# Substitutions in a minibinder against a Kibdelosporangium aridum HAF repeat

The target is an extracellular repeat of the HAF family from Kibdelosporangium aridum, possibly one domain of the full protein.

Target sequence: MITGTVQQGSVSYAVRWERNGSITKLDALPGGQSAEGTEINDTGMIVGWSLDAGGESRPVRWAADGSVTDLGVLRGHVWGYAEAVSNNGMAVGRSIGTNVRGVRWSR

Starting binder: EEELEFLFDGDSYIYPEFVSKDENSTKVVVYAEDKDGNEEVLAKFHIRNKGKKLDRKDIRRYFYFFARTLRFFFPDRIRIVVR

The predicted pose of the binder on its target:
Amino acid sequence: MITGTVQQGSVSYAVRWERNGSITKLDALPGGQSAEGTEINDTGMIVGWSLDAGGESRPVRWAADGSVTDLGVLRGHVWGYAEAVSNNGMAVGRSIGTNVRGVRWSR
Amino acid sequence: EEELEFLFDGDSYIYPEFVSKDENSTKVVVYAEDKDGNEEVLAKFHIRNKGKKLDRKDIRRYFYFFARTLRFFFPDRIRIVVR
């Protein structure tokens, strides 16, 4: 299973490659201009980041059906990035504000 | 078996860098390099290869697959040449 990011200038497109070789563009959060697919697990769940309508990086999860979920950041933080995902759907990454903290998101 | 060559913006060479994270996971960065050695990242991929280490044949197949797929995003900028 493959996820990735295609860079066109300042815009990033999150993608999934299907087993039949076709490519699927993953939706950014509503109003978001860019997204990145960072890691995929064996069930087809993808984690990464997406800009929101305000242009801030949000940690996200894409389900196998392509639906996107904003995972959220710690209280008072501004940006987040999901960096790895386990086969049971647990994700880990960073939450960023005045400091940088490691974060875990449950399934 | 024909060798395929992938060019970006006419004369830049497209090539991949594969880095194994662990036995289940491989990261790939795909570059375009011009004649002066300037590099641009075109794409990044994560391959879930579940316990199967990628050999040279796998790497070549993935690269050809990625390069052909990248033409979907860069239809006028990526050219495939048979060598």
């Amino acid at each position: 299973m493959i996820t990735g990011t295609v860079q066109q200038g300042s815009v990033s497109y999150a993608v999934r490659w299907e087993r039949n070789g076709s490519i699927t563009k993953l939706d950014a959060l509503p109003g978001g201009q860019s997204a990145e697919g960072t890691e995929i697990n064996d069930t087809g769940m993808i984690v990464g980041w997406s800009l929101d309508a305000g242009g801030e990086s949000r940690p996200v999860r894409w389900a196998a059906d392509g639906s996107v979920t904003d995972l959220g950041v710690l209280r008072g933080h501004v940006w987040g990035y999901a960096e790895a995902v386990s086969n049971n759907g647990m994700a880990v990454g960073r939450s960023i504000g005045t400091n940088v903290r490691g974060v875990r998101w449950s399934r | 078996e024909e060798e395929l060559e992938f060019l970006f913006d006419g004369d830049s060479y497209i090539y991949p860098e594969f880095v194994s994270k662990d036995e289940n996971s491989t990261k790939v960065v795909v570059y375009a390099e011009d004649k002066d050695g300037n590099e641009e990242v075109l794409a990044k991929f994560h391959i879930r290869n579940k316990g199967k280490k990628l050999d040279r044949k796998d790497i070549r197949r993935y690269f050809y697959f990625f390069a052909r797929t990248l033409r979907f995003f860069f239809p006028d900028r990526i050219r495939i040449v048979v060598r």

All structures and binding effects here are computed from modelled interfaces, and none is measured.

## Round 1: L42G/K50F

L42G/K50F versus the reference (the best design so far, here the starting binder): a large predicted advantage to the reference. Binder L42, in strand 4, makes a backbone hydrogen bond with target Q7, and loop residue K50 rests against target D42. The variant cannot be placed reliably. Glycine may loosen the strand, and phenylalanine is a poor partner for aspartate, but the two effects can't be separated.

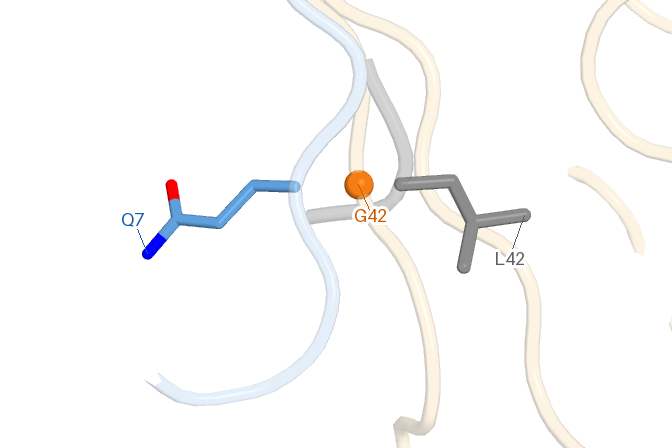
L42G near target Q7, with the old side chain gray, the new one orange and target residues blue, as in all close-ups. Here and below, any dashes link polar atoms that lie close in one sampled model; only those that persist from model to model count as bonds in the text.

## Round 2: T69I

On a quick pass, T69I looks about neutral for predicted binding. T69, in the binder's helix, hydrogen-bonds to target W17 and touches both W17 and I23. Isoleucine has no hydroxyl and keeps only the I23 contact. Either the hydrogen bond is worth little or the extra hydrophobic surface compensates. The reference keeps threonine.

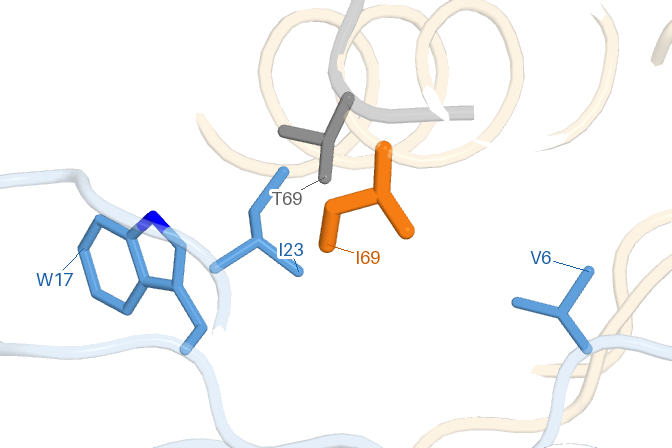
T69I with target V6, W17 and I23.

## Round 3: A43Y/K50R

According to the prediction, A43Y/K50R binds far worse than the reference. Binder A43 lies in strand 4 against target V6, and the variant has no dependable docked position. Arginine preserves the charge of K50 beside target D42, so I suspect tyrosine is too big for alanine's space, though neither substitution is tested alone.

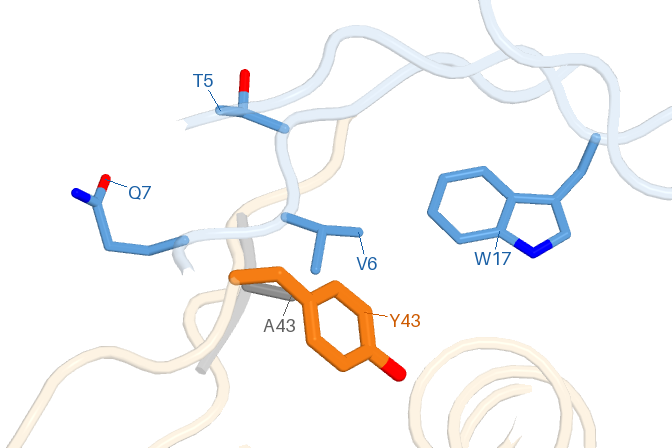
A43Y with target T5, V6, Q7 and W17.

## Round 4: S25K/R48F

Assessed for binding, S25K/R48F is predicted to hold the target less strongly than the reference. Binder S25, in strand 3, has no consistent target contact. R48, in strand 4, pairs its backbone with target M1, leans on M1 and D42, and forms a salt bridge with D42. Phenylalanine cannot supply that charge, a plausible cause, although the variant's placement is too uncertain to show it.

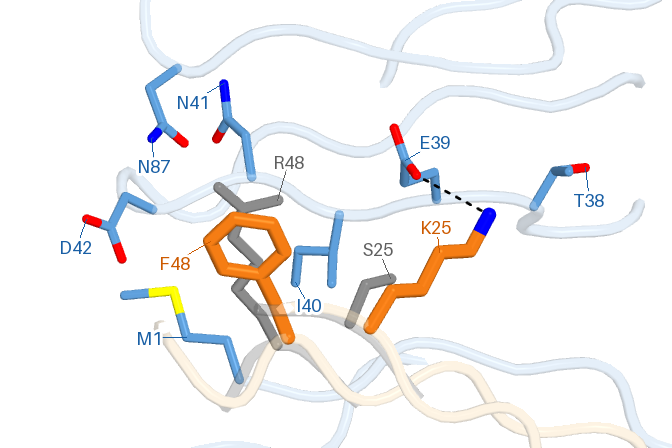
R48F and S25K with target M1, T38, E39, I40, N41, D42 and N87.

## Round 5: R48V

Adding R48V to the binder should make binding weaker. Again there is no trustworthy bound structure, but this time position 48 changes alone. Valine generally suits strands, so the likelier problem is losing arginine's reach and positive charge next to target D42.

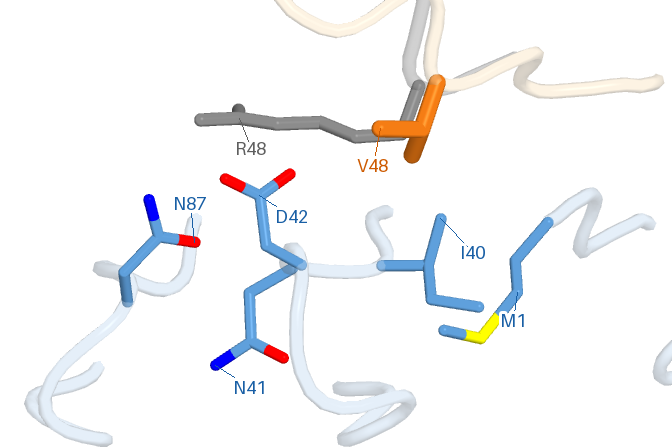
R48V with target M1, I40, N41, D42 and N87.

## Round 6: F65Y

A note on F65Y: it leaves predicted affinity about as it is. F65, in the binder's helix, sits against target W17, whereas tyrosine only grazes it. That suggests close ring contact here is dispensable. The reference is still the starting binder.

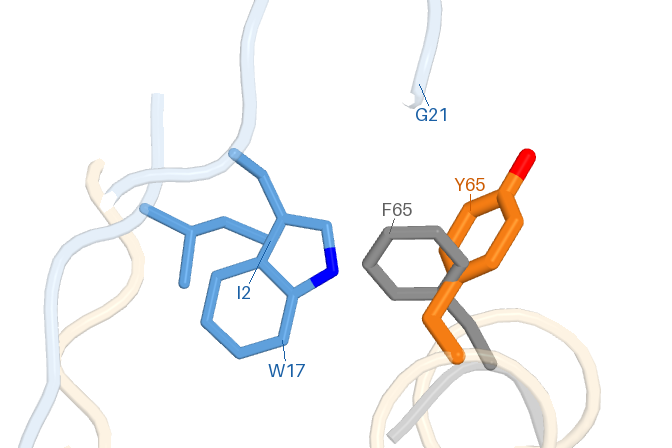
F65Y with target I2, W17 and G21.

## Round 7: F72E/R83Q

F72E/R83Q against the reference: the predicted advantage goes to the variant. Neither binder F72, in the helix, nor the terminal R83 has a lasting target contact. Afterwards, E72 brushes target I23 and Q83 still contributes no regular contact. So little changes that the contacts don't explain the gain, and neither substitution can claim it alone. Both go into the new reference.

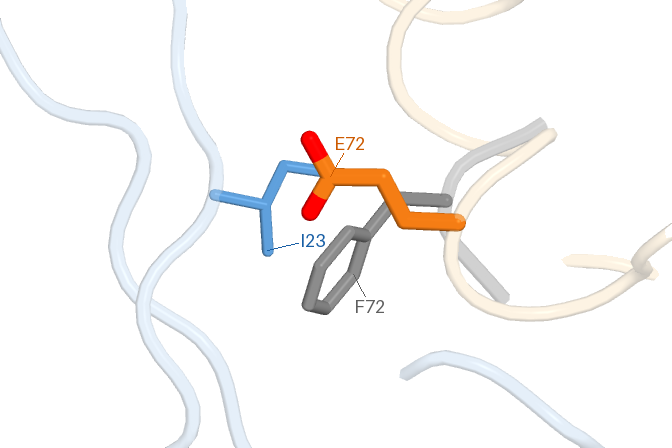
F72E with target I23.

## Round 8: S25R/F65I

At first pass, S25R/F65I seems to hurt predicted binding. Binder R25 gains a salt bridge with target E39, and I65 touches target W17 as phenylalanine did. However, binder K21 loses its own bridge to E39. Binder H46 shifts from target E39 and the I40 backbone toward T38, while binder R48 picks up a hydrogen bond to that I40 backbone.

The new bridge may simply displace an existing one, but the loss can't be assigned to either substitution.

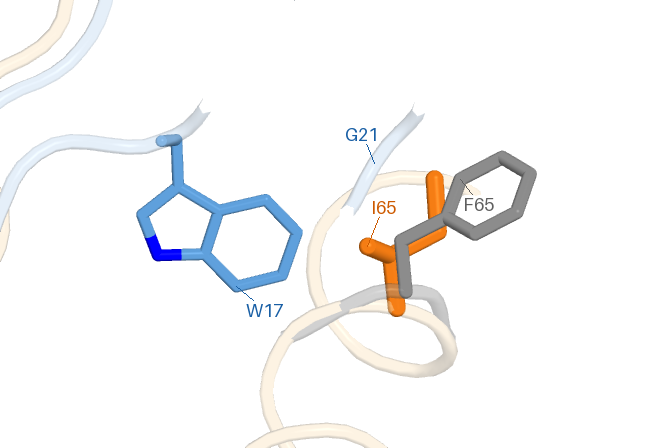
F65I with target W17 and G21.

## Round 9: F45T

The prediction has F45T binding better than the reference. In the current model, binder F45 in strand 4 contacts target I2, while threonine contacts W17 instead. The binder's helix adjusts too: F65 reaches I2, T69 regains its contact and hydrogen bond with W17, and Y62 leaves W17.

My reading is that a smaller, strand-friendly side chain lets the helix settle better against the target. F45T joins the reference.

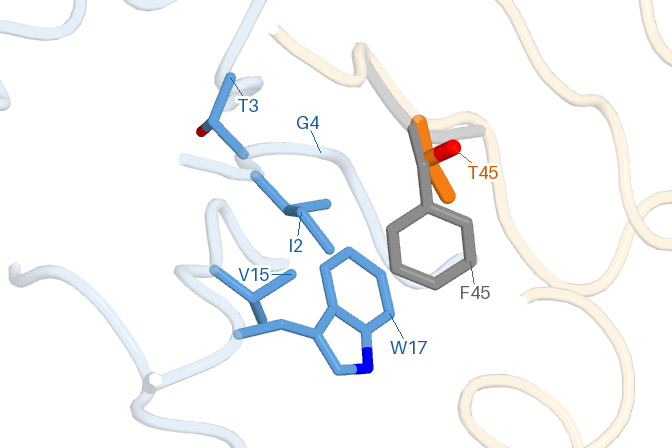
F45T with target I2, T3, G4, V15 and W17.

## Round 10: V41L

When V41L is assessed, its computed binding is weaker than the reference's. Binder V41, in strand 4, only skims target Q7, and leucine makes fuller contact. The added contact doesn't explain a loss. Possibly valine's β-branching supports the strand better, so it stays.

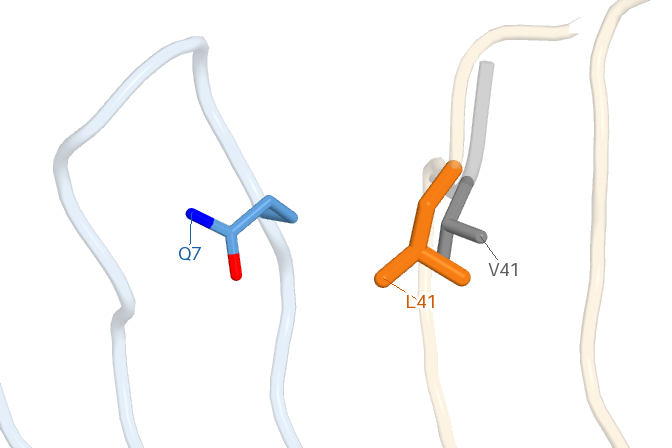
V41L with target Q7.

## Round 11: K44R

Introducing K44R should make little difference to binding. Binder K44, in strand 4, has a backbone hydrogen bond with target T5 and a salt bridge with target E36. Arginine keeps the backbone bond but drops the bridge, suggesting that this ion pair contributes little. Lysine is retained.

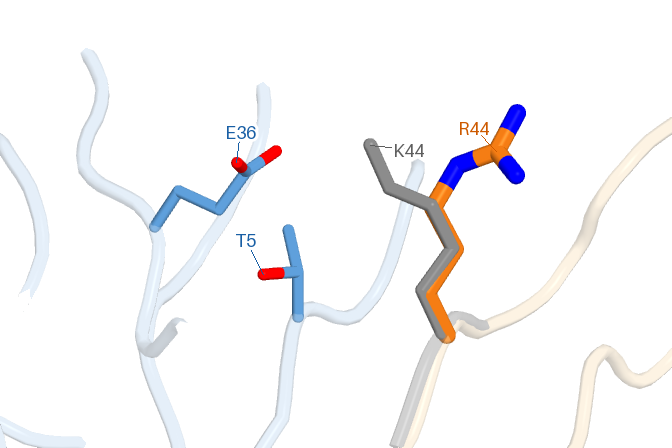
K44R with target T5 and E36.

## Round 12: T45I/F74N

As for T45I/F74N, it greatly weakens predicted affinity. Binder I45 touches target W17 just as threonine does, although binder F65 loses target I2. F74, in the loop after the helix, lies against target V6 and Q8. Asparagine trades both contacts for a hydrogen bond to the target's Q7 backbone. Losing the ring's cover over V6 looks costly, but T45I may share the blame.

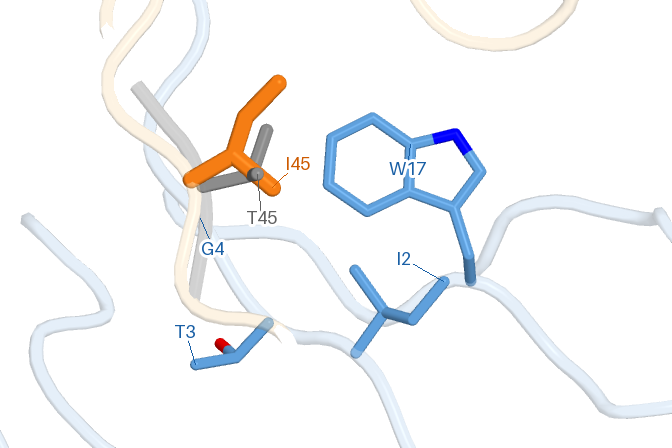
T45I with target I2, T3, G4 and W17.

## Round 13: F66L

F66L versus the reference: the reference is far ahead in predicted binding. F66, in the binder's helix, spans target I2 and W17, whereas leucine reaches only W17. Binder Y62 and F65 also lose I2, and L70 loses target V6.

New contacts from binder R68 to the target's G21 backbone and from binder F73 to target K25 don't make up for it. The ring probably seats the whole helix on this hydrophobic patch.

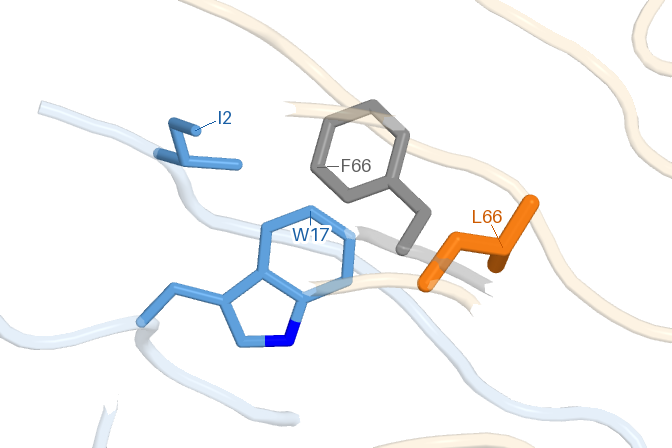
F66L with target I2 and W17.

## Round 14: V41L/A43G

A quick look at V41L/A43G suggests a large drop in predicted binding. Binder L41 again presses against target Q7. A43 lightly touches target T5 and V6, and glycine is similarly marginal against T5, V6 and Q7, while binder F66 loses target I2. V41L alone costs less, so glycine probably adds damage, perhaps by making the pairing strand more flexible.

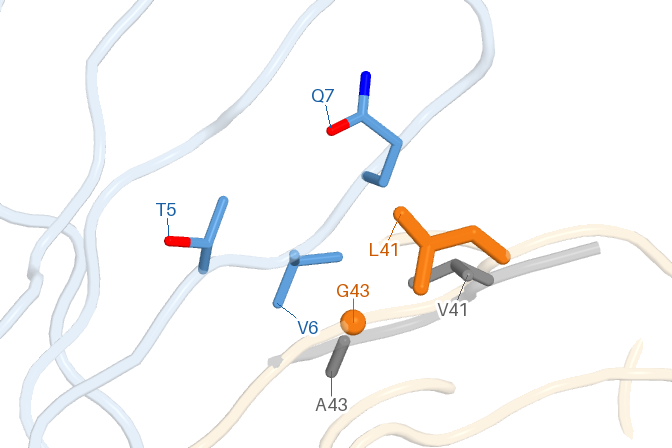
A43G and V41L with target T5, V6 and Q7.

## Round 15: F74V

According to the model, F74V binds much worse than the reference. With the binder's ring gone from target V6 and Q8, no reliable complex emerges. This single substitution shows that position 74 matters by itself. Valine is hydrophobic too, so size or aromatic shape is probably what is missing.

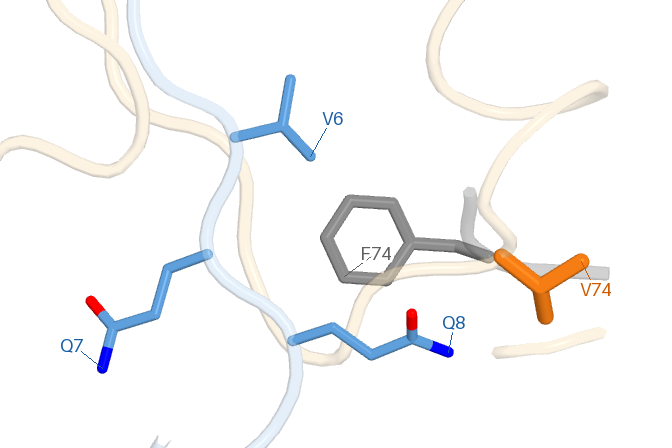
F74V with target V6, Q7 and Q8.

## Round 16: L42M/R48L

The binding assessment for L42M/R48L predicts a far weaker grip than the reference's. Binder M42 and L48 preserve the backbone hydrogen bonds to target Q7 and M1. L48 touches target N41 and D42, but it no longer lies against M1 and cannot form the salt bridge. Binder K50 loses target D42 as well.

This fits the earlier hydrophobic replacements of R48, although L42M may contribute.

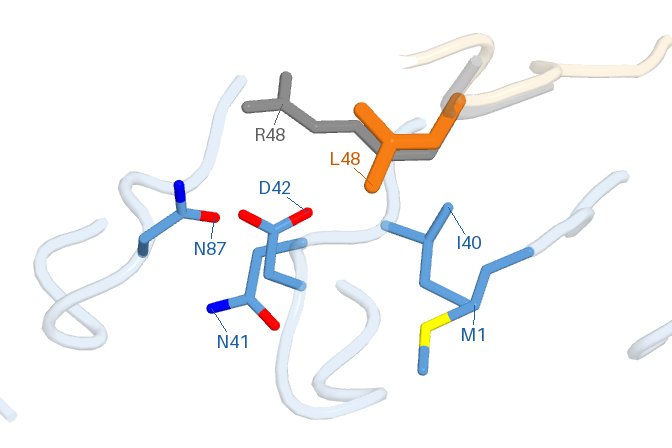
R48L with target M1, I40, N41, D42 and N87.

## Round 17: F65I

Adding F65I alone should make binding tighter. In the current reference, binder F65 touches target I2, W17 and G21. Isoleucine keeps only G21, and binder T69 gains target S22. A more compact side chain may let the helix fit better, though the contacts don't establish that.

Round 8 combined this substitution with S25R and came before F45T, so either difference could explain the opposite result. F65I is carried forward.

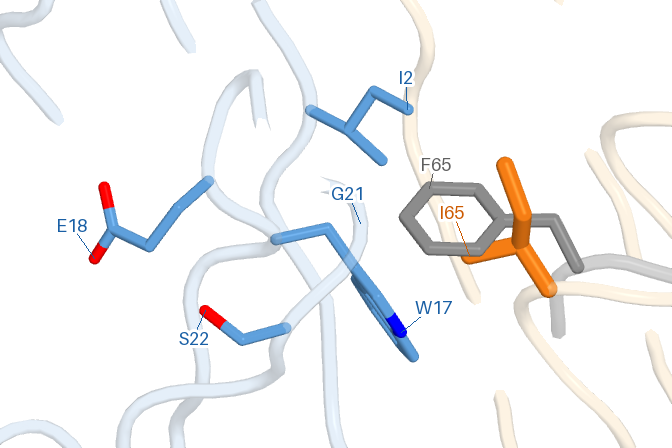
F65I with target I2, W17, E18, G21 and S22.

## Round 18: E72Y/F74S

A note on E72Y/F74S: predicted affinity falls sharply. In the reference, binder E72 rests on target I23 and F74 covers target V6 and Q8. The variant's position on the target is unresolved. Serine removes the ring, as valine and asparagine did, which could account for the result. The effect of E72Y remains unknown.

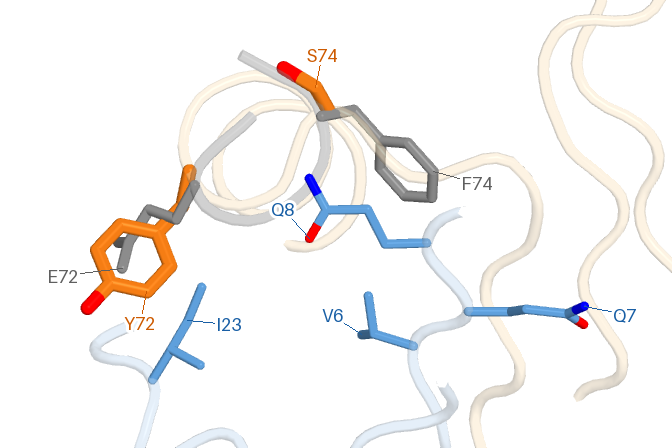
F74S and E72Y with target V6, Q7, Q8 and I23.

## Round 19: I47G/L70V

I47G/L70V against the reference: a wide predicted margin for the reference. Binder I47, in strand 4, sits on target I2, while glycine merely grazes M1 and I2. Shortening helix residue L70 to valine removes its contact with target V6.

Binder K21 and K44 lose their salt bridges to target E39 and E36, and R48 loses its backbone bond to target M1. New contacts from binder A43 to target V6 and binder R61 to target R19 don't compensate. Both substitutions remove hydrophobic bulk, and either could unsettle the interface.

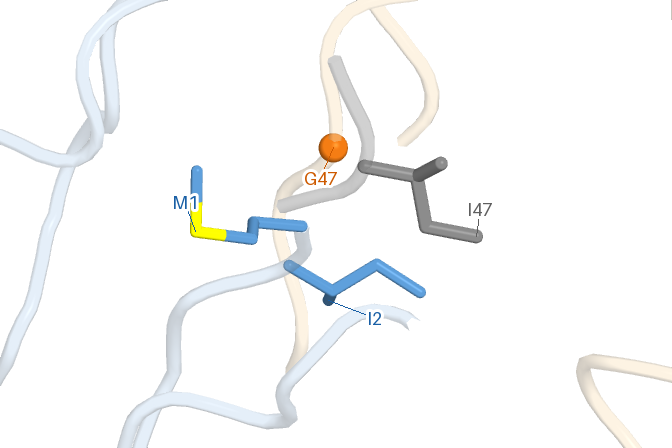
I47G with target M1 and I2.

## The final design: F45T/F65I/F72E/R83Q

The best design overall is the round 17 variant. It is predicted to bind far better than the starting binder, and its interface is modelled with confidence.

Final binder: EEELEFLFDGDSYIYPEFVSKDENSTKVVVYAEDKDGNEEVLAKTHIRNKGKKLDRKDIRRYFYIFARTLREFFPDRIRIVVQ

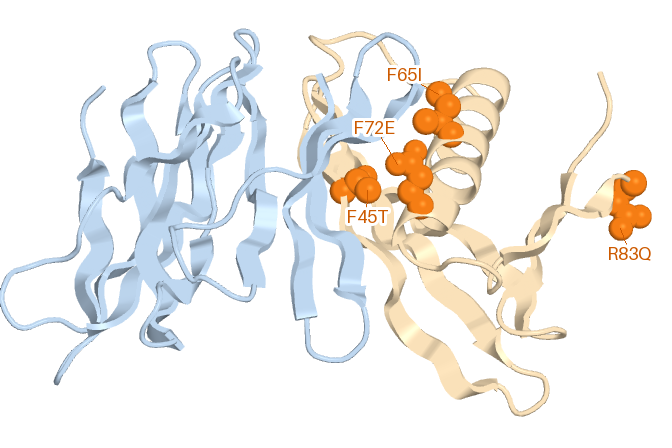
The whole final complex, with the target pale blue, the binder pale orange and side chains that differ from the start as orange spheres.

## What this target wants

The predictions favor a binder strand paired with the target's first strand: binder L42, K44, H46 and R48 make backbone hydrogen bonds with target Q7, T5, T3 and M1. They favor keeping valine at binder position 41, alanine at 43 and arginine at 48, beside target D42. Binder K21 and H46 meet target E39, and K50 meets D42, though their individual worth is untested.

The hydrophobic face needs large side chains in specific places, with the clearest evidence for binder F66 over target I2 and W17, and binder F74 over target V6 and Q8. Binder I47 and L70 look worth keeping, as do the untested Y62 and F73, the latter reaching target V6, Q8, Y13, V15, I23 and K25. At binder positions 45 and 65, the models prefer compact threonine and isoleucine to phenylalanine. F72E/R83Q is supported only as a pair, and K44R and T69I are tolerated.

The predictions argue against shrinking F66 or F74, making position 48 hydrophobic and, from combined substitutions only, putting glycine in the pairing strand. An added contact or salt bridge is not enough reason to keep a substitution, since several variants gain one and still lose predicted affinity.